The starting design was a 114-residue nanobody (VHH), and its target was a DUF6878 domain-containing protein from Planctomycetia, possibly a single domain of it. The nanobody could not be placed on the target with confidence, so none of its residues had assignable contacts. All structures and binding outcomes here were computed, and none was tested by experiment.

Target sequence: MTDSDSAADWMTAYQERLERERTEARQAMGKACDALDELGVTAVRIEYDGYGDSGAVEGVTATGPAGDVAIPADLREELISAAERLLPDGWENNTGAFGELVLDVAHRRLTREHNWRVETSEYDEEVWEL

Starting design: QVQLVESGGGLVQAGGSLRLSCAASGSIYINSSVGWYRQAPGKQRELVAAIFSDDTKKYADSVKGRFTLSRDNAKNTVYLQMNSLKPEDTAVYYCNVFEDGNYWGQGTQVTVSS

Co-folded model of the target and the binder:
Amino acid sequence: MTDSDSAADWMTAYQERLERERTEARQAMGKACDALDELGVTAVRIEYDGYGDSGAVEGVTATGPAGDVAIPADLREELISAAERLLPDGWENNTGAFGELVLDVAHRRLTREHNWRVETSEYDEEVWEL
Amino acid sequence: QVQLVESGGGLVQAGGSLRLSCAASGSIYINSSVGWYRQAPGKQRELVAAIFSDDTKKYADSVKGRFTLSRDNAKNTVYLQMNSLKPEDTAVYYCNVFEDGNYWGQGTQVTVSS
């Protein structure tokens, strides 16, 4: 990996690296569908949560027609690794974000349902007659 | 519809200061990497300053020590503080956010007079 002396080169290199990692992660998800299908899995939900510059995948649930399906640890780890590379850049920072990736194994469709946390305030008042 | 909106440009004398804002709206959030670019008439667009998702900041040599990036996540806004402005800083300044793809604002004009 090459760092460049020009500002344009190091920003471009950064963006290209992220896009390459996302492409590889999508390909890994596609490959995982073959293994998941053989296990009778029709859907995988991968939940994540991050706040204060810290975050993680918090759960992986695989389901089939009859309910929850156990999956091998190495497949679970592959799904987690791919999922982490598909989250938006900076997702865990400050007030952070939470969400899930839903892998529809039968249709080979991956959906990311993402929620950015935002800070708001609500007005309140109280009046006392003295 | 969903856009980045730059503001804070204008006319200023050499040695003066301006603060540019890049406000993101809709589904664009500035937790990611944000770049400020500029383009003078007849020249190519050049990266001036960038803030990465880990808050690392980088600056073009021509602006180091004069320009400062910051972000305000509560307002979903990135700022470029430009001090000790020179006529050669005259350009349209653009904000770029990289999230799931590249998003660009429409630009804000900065003109530095002698």

Residues are numbered sequentially along each chain, not by an antibody scheme. Every edit was to the binder.

## Mutant 1: Y29M/F52Y/S53R

These edits replaced Tyr29 in CDR1 and Phe52 and Ser53 in CDR2, none with a known partner. The mutant was expected to bind more weakly than the starting design. Its position also stayed uncertain, so no contact explained the decline.

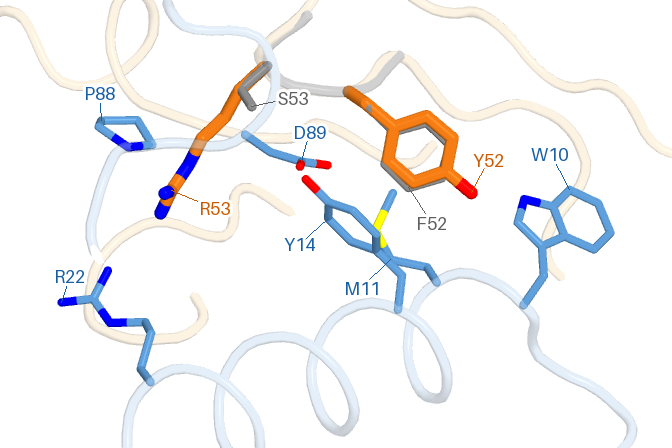
S53R and F52Y (old side chains gray, new ones orange), with the old binder laid onto the new pose and target Trp10, Met11, Tyr14 and Asp89 in blue. Only one of the repeated predictions is pictured each time, with dashes for its possible hydrogen bonds; the discussion ignores those that don't recur across predictions.

## Mutant 2: Y29L/S33I/D100S

Tyr29 and Ser33 in CDR1 became aliphatic, and Asp100 in CDR3 lost its charge. Predicted affinity declined from that of the starting design. With no reliable placement, the edits could not be tied to contacts.

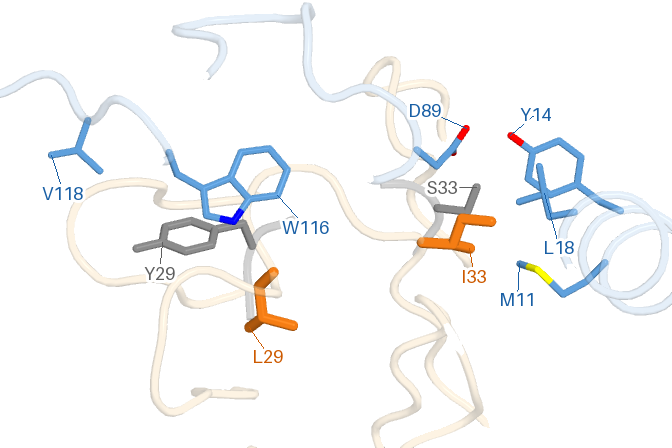
S33I and Y29L with target Met11, Tyr14, Asp89 and Trp116.

## Mutant 3: G35M/N96S

Gly35 in CDR1 gained a long side chain, while Asn96 in CDR3 was shortened. The verdict was likely worse binding than the start. The complex remained unresolved, leaving the cause open.

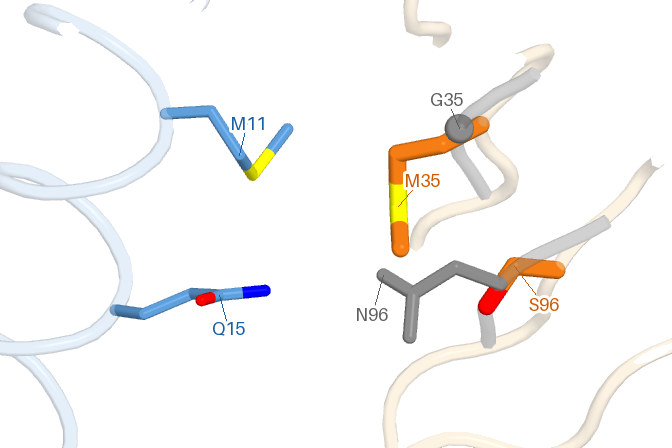
G35M and N96S with target Met11 and Gln15.

## Mutant 4: S32N/S33V

The neighboring CDR1 serines became an amide and a small branched hydrophobe. With both in place, predicted binding was about the same as before. No definite pose emerged, and neither edit was kept.

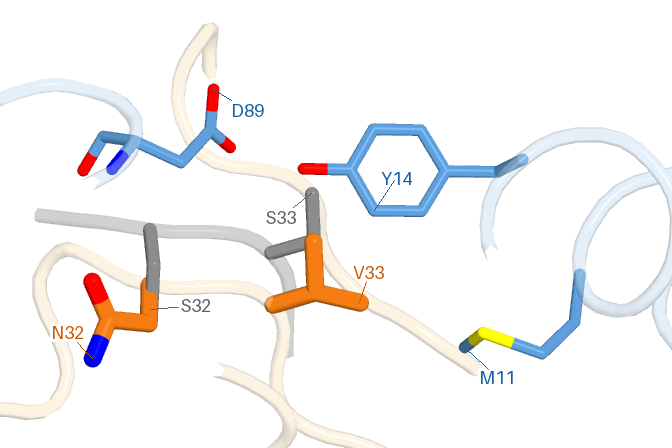
S33V and S32N with target Met11, Tyr14 and Asp89.

## Mutant 5: Y29Q/S53N/F98L

This mutant removed the aromatic rings of Tyr29 in CDR1 and Phe98 in CDR3, and enlarged Ser53 in CDR2. Engagement with the target was predicted to be impaired relative to the start. No dependable interface showed why.

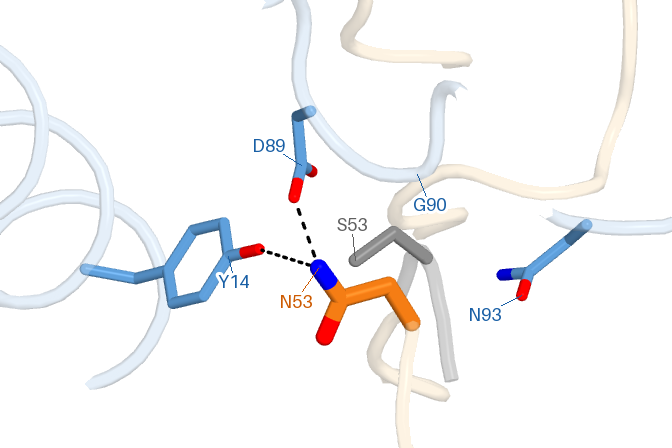
S53N with target Tyr14, Asp89, Gly90 and Asn93.

## Mutant 6: K58R/F98L

Lys58 in CDR2 kept its positive charge as arginine, and Phe98 again became leucine. Computed affinity fell relative to the start. Both edits were chemically mild, and the uncertain placement offered no explanation.

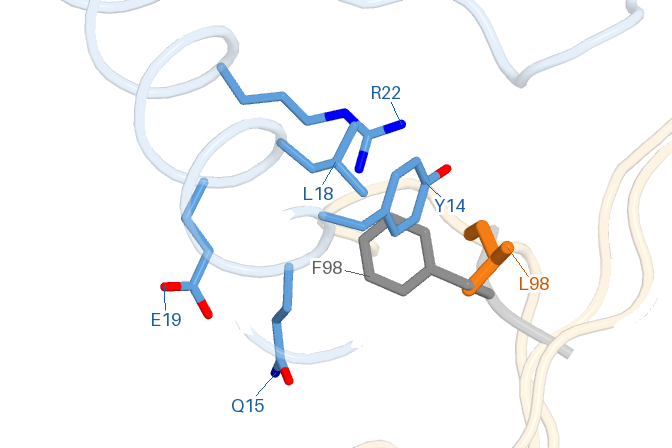
F98L with target Tyr14, Gln15, Leu18, Glu19 and Arg22.

## Mutant 7: S32Y/S53Q

Ser32 in CDR1 and Ser53 in CDR2 both became larger while keeping the ability to hydrogen bond. This mutant was expected to bind less tightly than the start. Its contacts could not be established.

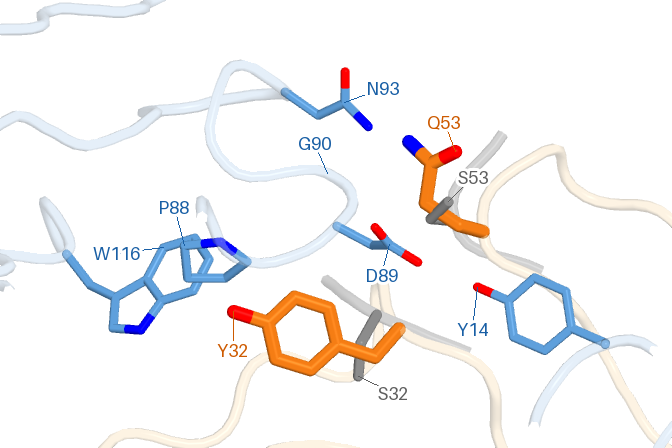
S53Q and S32Y with target Tyr14, Asp89, Asn93 and Trp116.

## Mutant 8: Y29L/K58I

Branched hydrophobes replaced Tyr29 and the charged Lys58. The affinity prediction was a decline from the starting design. The added aliphatic surface did not settle the binder on a site.

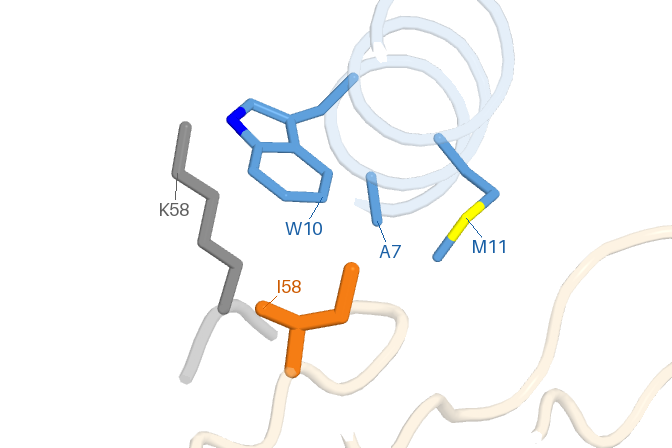
K58I with target Ala7, Trp10 and Met11.

## Mutant 9: S53Q/F98L/N102L

Ser53 was lengthened, and Phe98 and Asn102 in CDR3 both became leucine. In short, binding was likely worse than at the start. The orientation was again too uncertain to supply a reason.

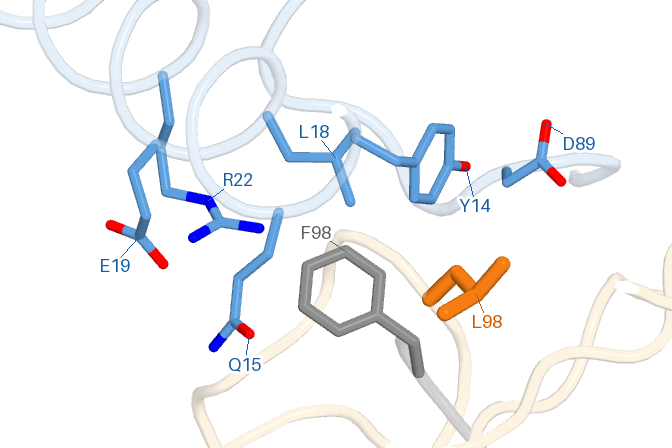
F98L with target Gln15, Leu18, Arg22 and Asp89.

## Mutant 10: S32Y/F52W/S53A

These edits added aromatic bulk at positions 32 and 52 and removed the hydroxyl of Ser53. With them in place, modelled binding was weaker than for the starting design. No trustworthy pose resulted, although every mutant that replaced Ser53 had now fared worse.

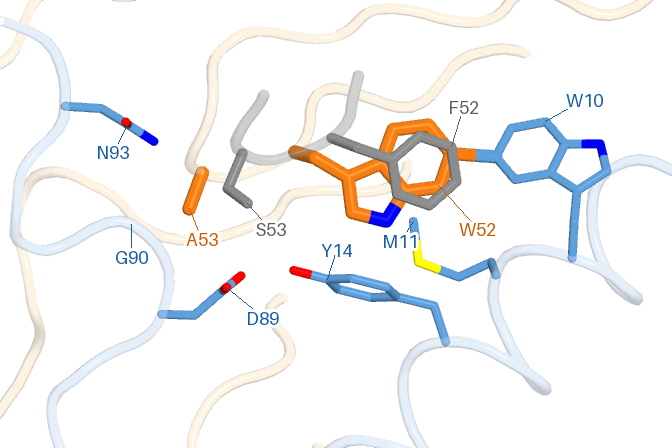
F52W and S53A with target Trp10, Met11, Tyr14 and Asp89.

## Mutant 11: N31H/S32Y/K58R

Asn31 and Ser32 in CDR1 took on rings, and Lys58 became arginine. Engagement was predicted to be preserved at about the starting level. The binder still lacked a clear placement, and the unedited start remained the best design so far.

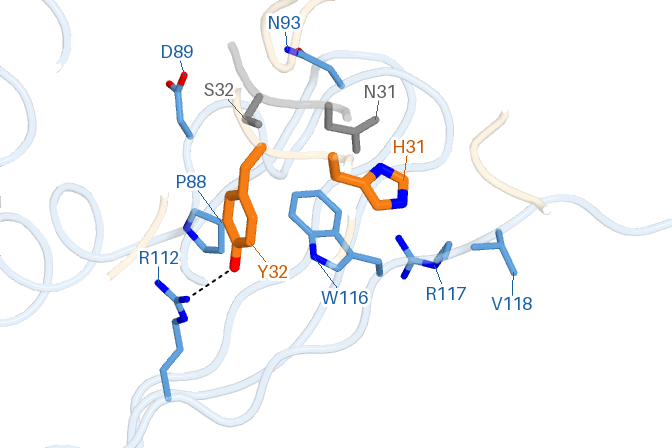
N31H and S32Y with target Asp89, Asn93, Arg112 and Trp116.

## Mutant 12: Y29R/S33A

In CDR1, Tyr29 became a long, positively charged arginine and Ser33 lost its hydroxyl. Neither old residue had a defined partner. Predicted affinity rose relative to the start, and both edits were carried forward.

The binder now had a credible pose. Arg29 lay against Trp116 on a target strand, and Ala33 packed against Met11 and Tyr14 on a target helix. Arginine can stack its flat, charged end on an aromatic ring, which may have suited Trp116 better than the methionine, leucine or glutamine tried earlier. Alanine may have fitted a nonpolar spot with little room for valine or isoleucine. Neither edit was tested alone.

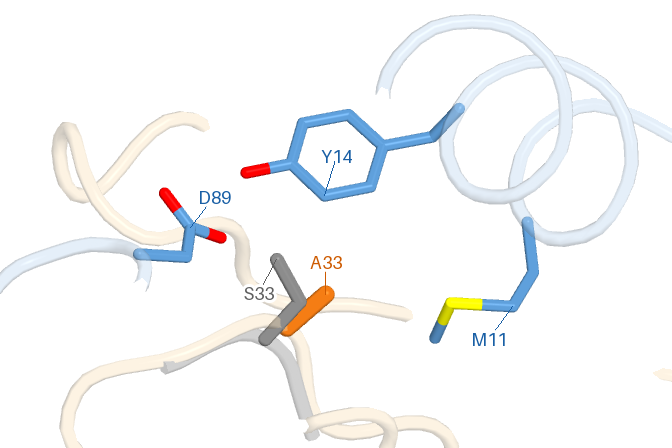
S33A with target Met11, Tyr14 and Asp89.

## Mutant 13: K58M/N96K

Lys58 in CDR2 had rested against target Trp10, and Asn96 in CDR3 had only grazed Met11 and Gln15. The edits removed a positive charge at one position and added it at the other. This mutant was expected to bind far more weakly than the best design so far, and was dropped.

The defined pose disappeared. Methionine may have been a poor substitute for lysine against the tryptophan ring, or Lys96 may have been too long beside the helix. The two effects could not be separated.

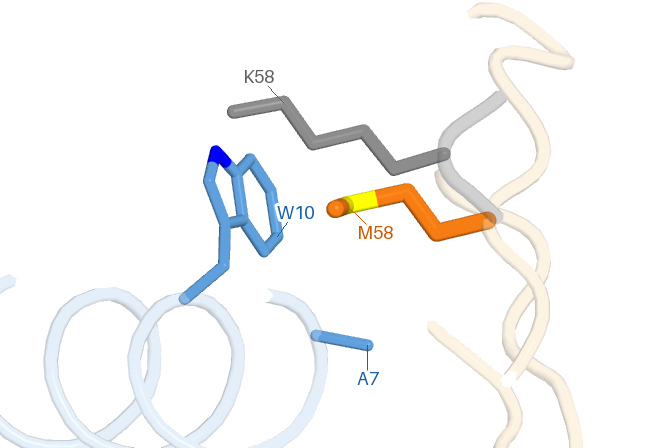
K58M with target Ala7 and Trp10.

## Mutant 14: N31T/E99S

Asn31 in CDR1 had hydrogen bonded to the backbone of target Gly90 and packed against Gly90 and Trp116. Glu99 in CDR3 had only brushed Trp116. Predicted affinity showed a large improvement over the best design so far, and both edits were kept.

Thr31 retained the bond to Gly90 and traded the old packing for contact with target Asn93, including a backbone hydrogen bond. Ser99 made a backbone hydrogen bond with target Arg22. Elsewhere, the binder's Ser27 and Ala33 gained backbone hydrogen bonds with Trp116 and Asp89 respectively, and its Phe98 met Arg22. The smaller side chains plausibly let the loops sit closer, and removing glutamate may have eased repulsion from this acidic target. The credit belonged to the pair.

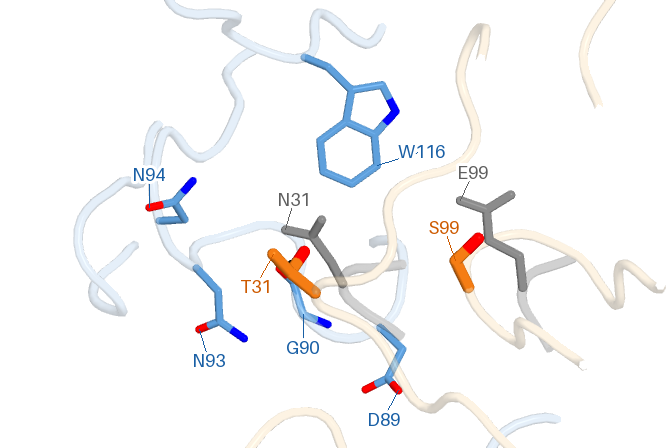
N31T and E99S with target Asp89, Gly90, Asn93 and Trp116.

## Mutant 15: S27T/I51V/F98T

Ser27 in CDR1 had a backbone hydrogen bond with target Trp116, Ile51 in CDR2 had no lasting contact, and Phe98 in CDR3 lay across target Gln15, Leu18, Glu19 and Arg22. The verdict was likely better binding than the best design so far, and all three edits were carried forward.

Thr27 kept the bond to Trp116, and Val51 stayed out of contact. Thr98 hydrogen bonded to Gln15 and packed against Asp89, while neighboring Ser99 formed a backbone-to-backbone bond with Asp89. Framework Tyr37 gained packing against target Asp9. In exchange, Thr31 lost its bond to Gly90, and the binder's Ala50 left Trp10. A small polar residue at 98 may have suited the space between Gln15 and Asp89 better than phenylalanine or leucine, though this edit was not isolated.

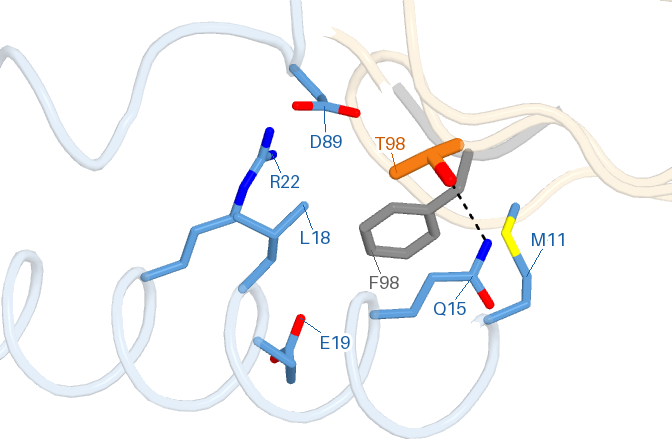
F98T with target Gln15, Leu18, Glu19, Arg22 and Asp89.

## Mutant 16: F52N/Y59W/T98F

In CDR2, Phe52 had packed against target Trp10, Met11 and Tyr14, and Tyr59 had lightly touched Trp10. Thr98 had bonded to Gln15 and rested on Asp89. With the three edits in place, predicted binding was weaker than for the best design so far, and none was kept.

Asn52 still reached Trp10 and Tyr14 but lost Met11, and Trp59 only grazed Ala7. Phe98 lay on Gln15, Leu18 and Glu19, without threonine's hydrogen bond or Asp89 contact. In the framework, Tyr37 lost its hydrogen bond and packing with Asp9, and Leu47 shifted from Asp9 to Ala7 and Ala8. Thr31 regained its bond to Gly90, so that bond evidently did not decide the outcome. Poorer coverage of the hydrophobic patch and the lost polar contacts could both have contributed.

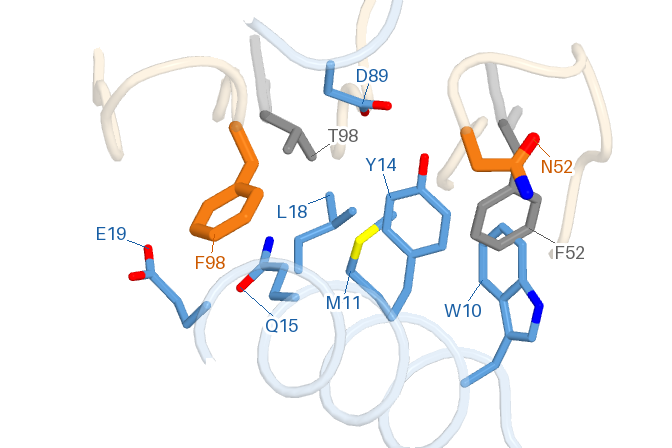
T98F and F52N with target Trp10, Met11, Tyr14, Gln15 and Asp89.

## Mutant 17: S32V/N96S

Ser32 in CDR1 had packed against target Asp89, and Asn96 in CDR3 had hydrogen bonded to Gln15. Engagement was predicted to be severely impaired relative to the best design so far, and the edits were discarded.

The binder could no longer be placed reliably. Serine at 96 may have been too short to reach Gln15, in keeping with the decline in every mutant that replaced Asn96. Valine may also have sat poorly beside Asp89, although position 32 had taken asparagine or tyrosine in mutants with unchanged predictions.

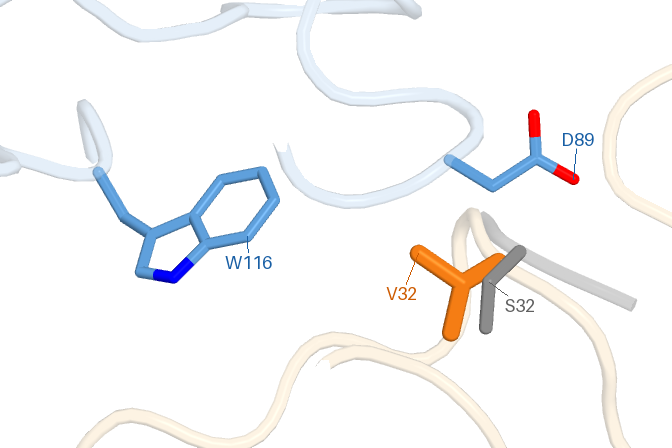
S32V with target Asp89 and Trp116.

## The final design and what the target favors

The best design overall was mutant 15, carrying S27T/Y29R/N31T/S33A/I51V/F98T/E99S. It was predicted to bind far better than the start, with moderate confidence in its interface.

Final design: QVQLVESGGGLVQAGGSLRLSCAASGTIRITSAVGWYRQAPGKQRELVAAVFSDDTKKYADSVKGRFTLSRDNAKNTVYLQMNSLKPEDTAVYYCNVTSDGNYWGQGTQVTVSS

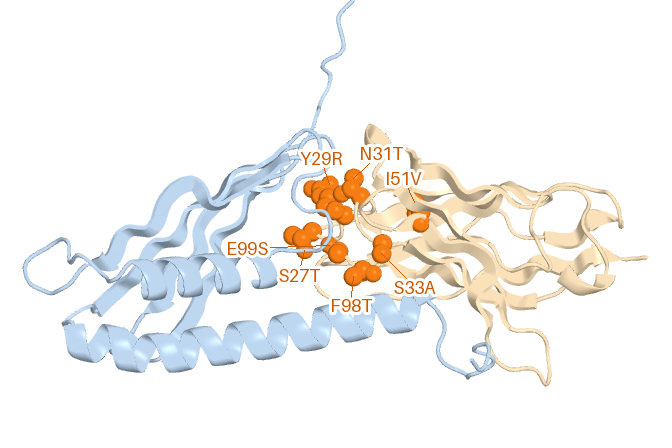
The whole final complex, with the target pale blue, the binder pale orange and side chains that differ from the start as orange spheres.

The predictions favored nonpolar cover for the target's helical Trp10, Met11 and Tyr14. The binder supplied it with phenylalanine at 52, a small alanine at 33, Leu47 and Ala50, while Lys58 lay against Trp10. Nearby, target Gln15 took hydrogen bonds from compact polar side chains at Asn96, Thr98 and Asn102, and target Asp9 bonded to Tyr37.

Along the target loop containing Asp89 and Asn93, the predictions favored small residues that allowed close backbone contact: Thr31, Ser32, Ala33 and Ser99. The binder's Ser53 linked this loop to the helix through hydrogen bonds with Asp89, Asn93 and Tyr14. On the target's strands, Trp116 was met by Arg29 and a backbone bond with Thr27, and Arg112 formed a salt bridge with Asp100.

Since edits always came in groups, these preferences were inferences. The predictions argued against replacing Phe52, Ser53 or Asn96, against uncharged hydrophobes at 29 or 58, and against bulky hydrophobes at 33 or 98. They favored keeping the hydrophobic patch covered and surrounding it with short, hydrogen-bonding side chains.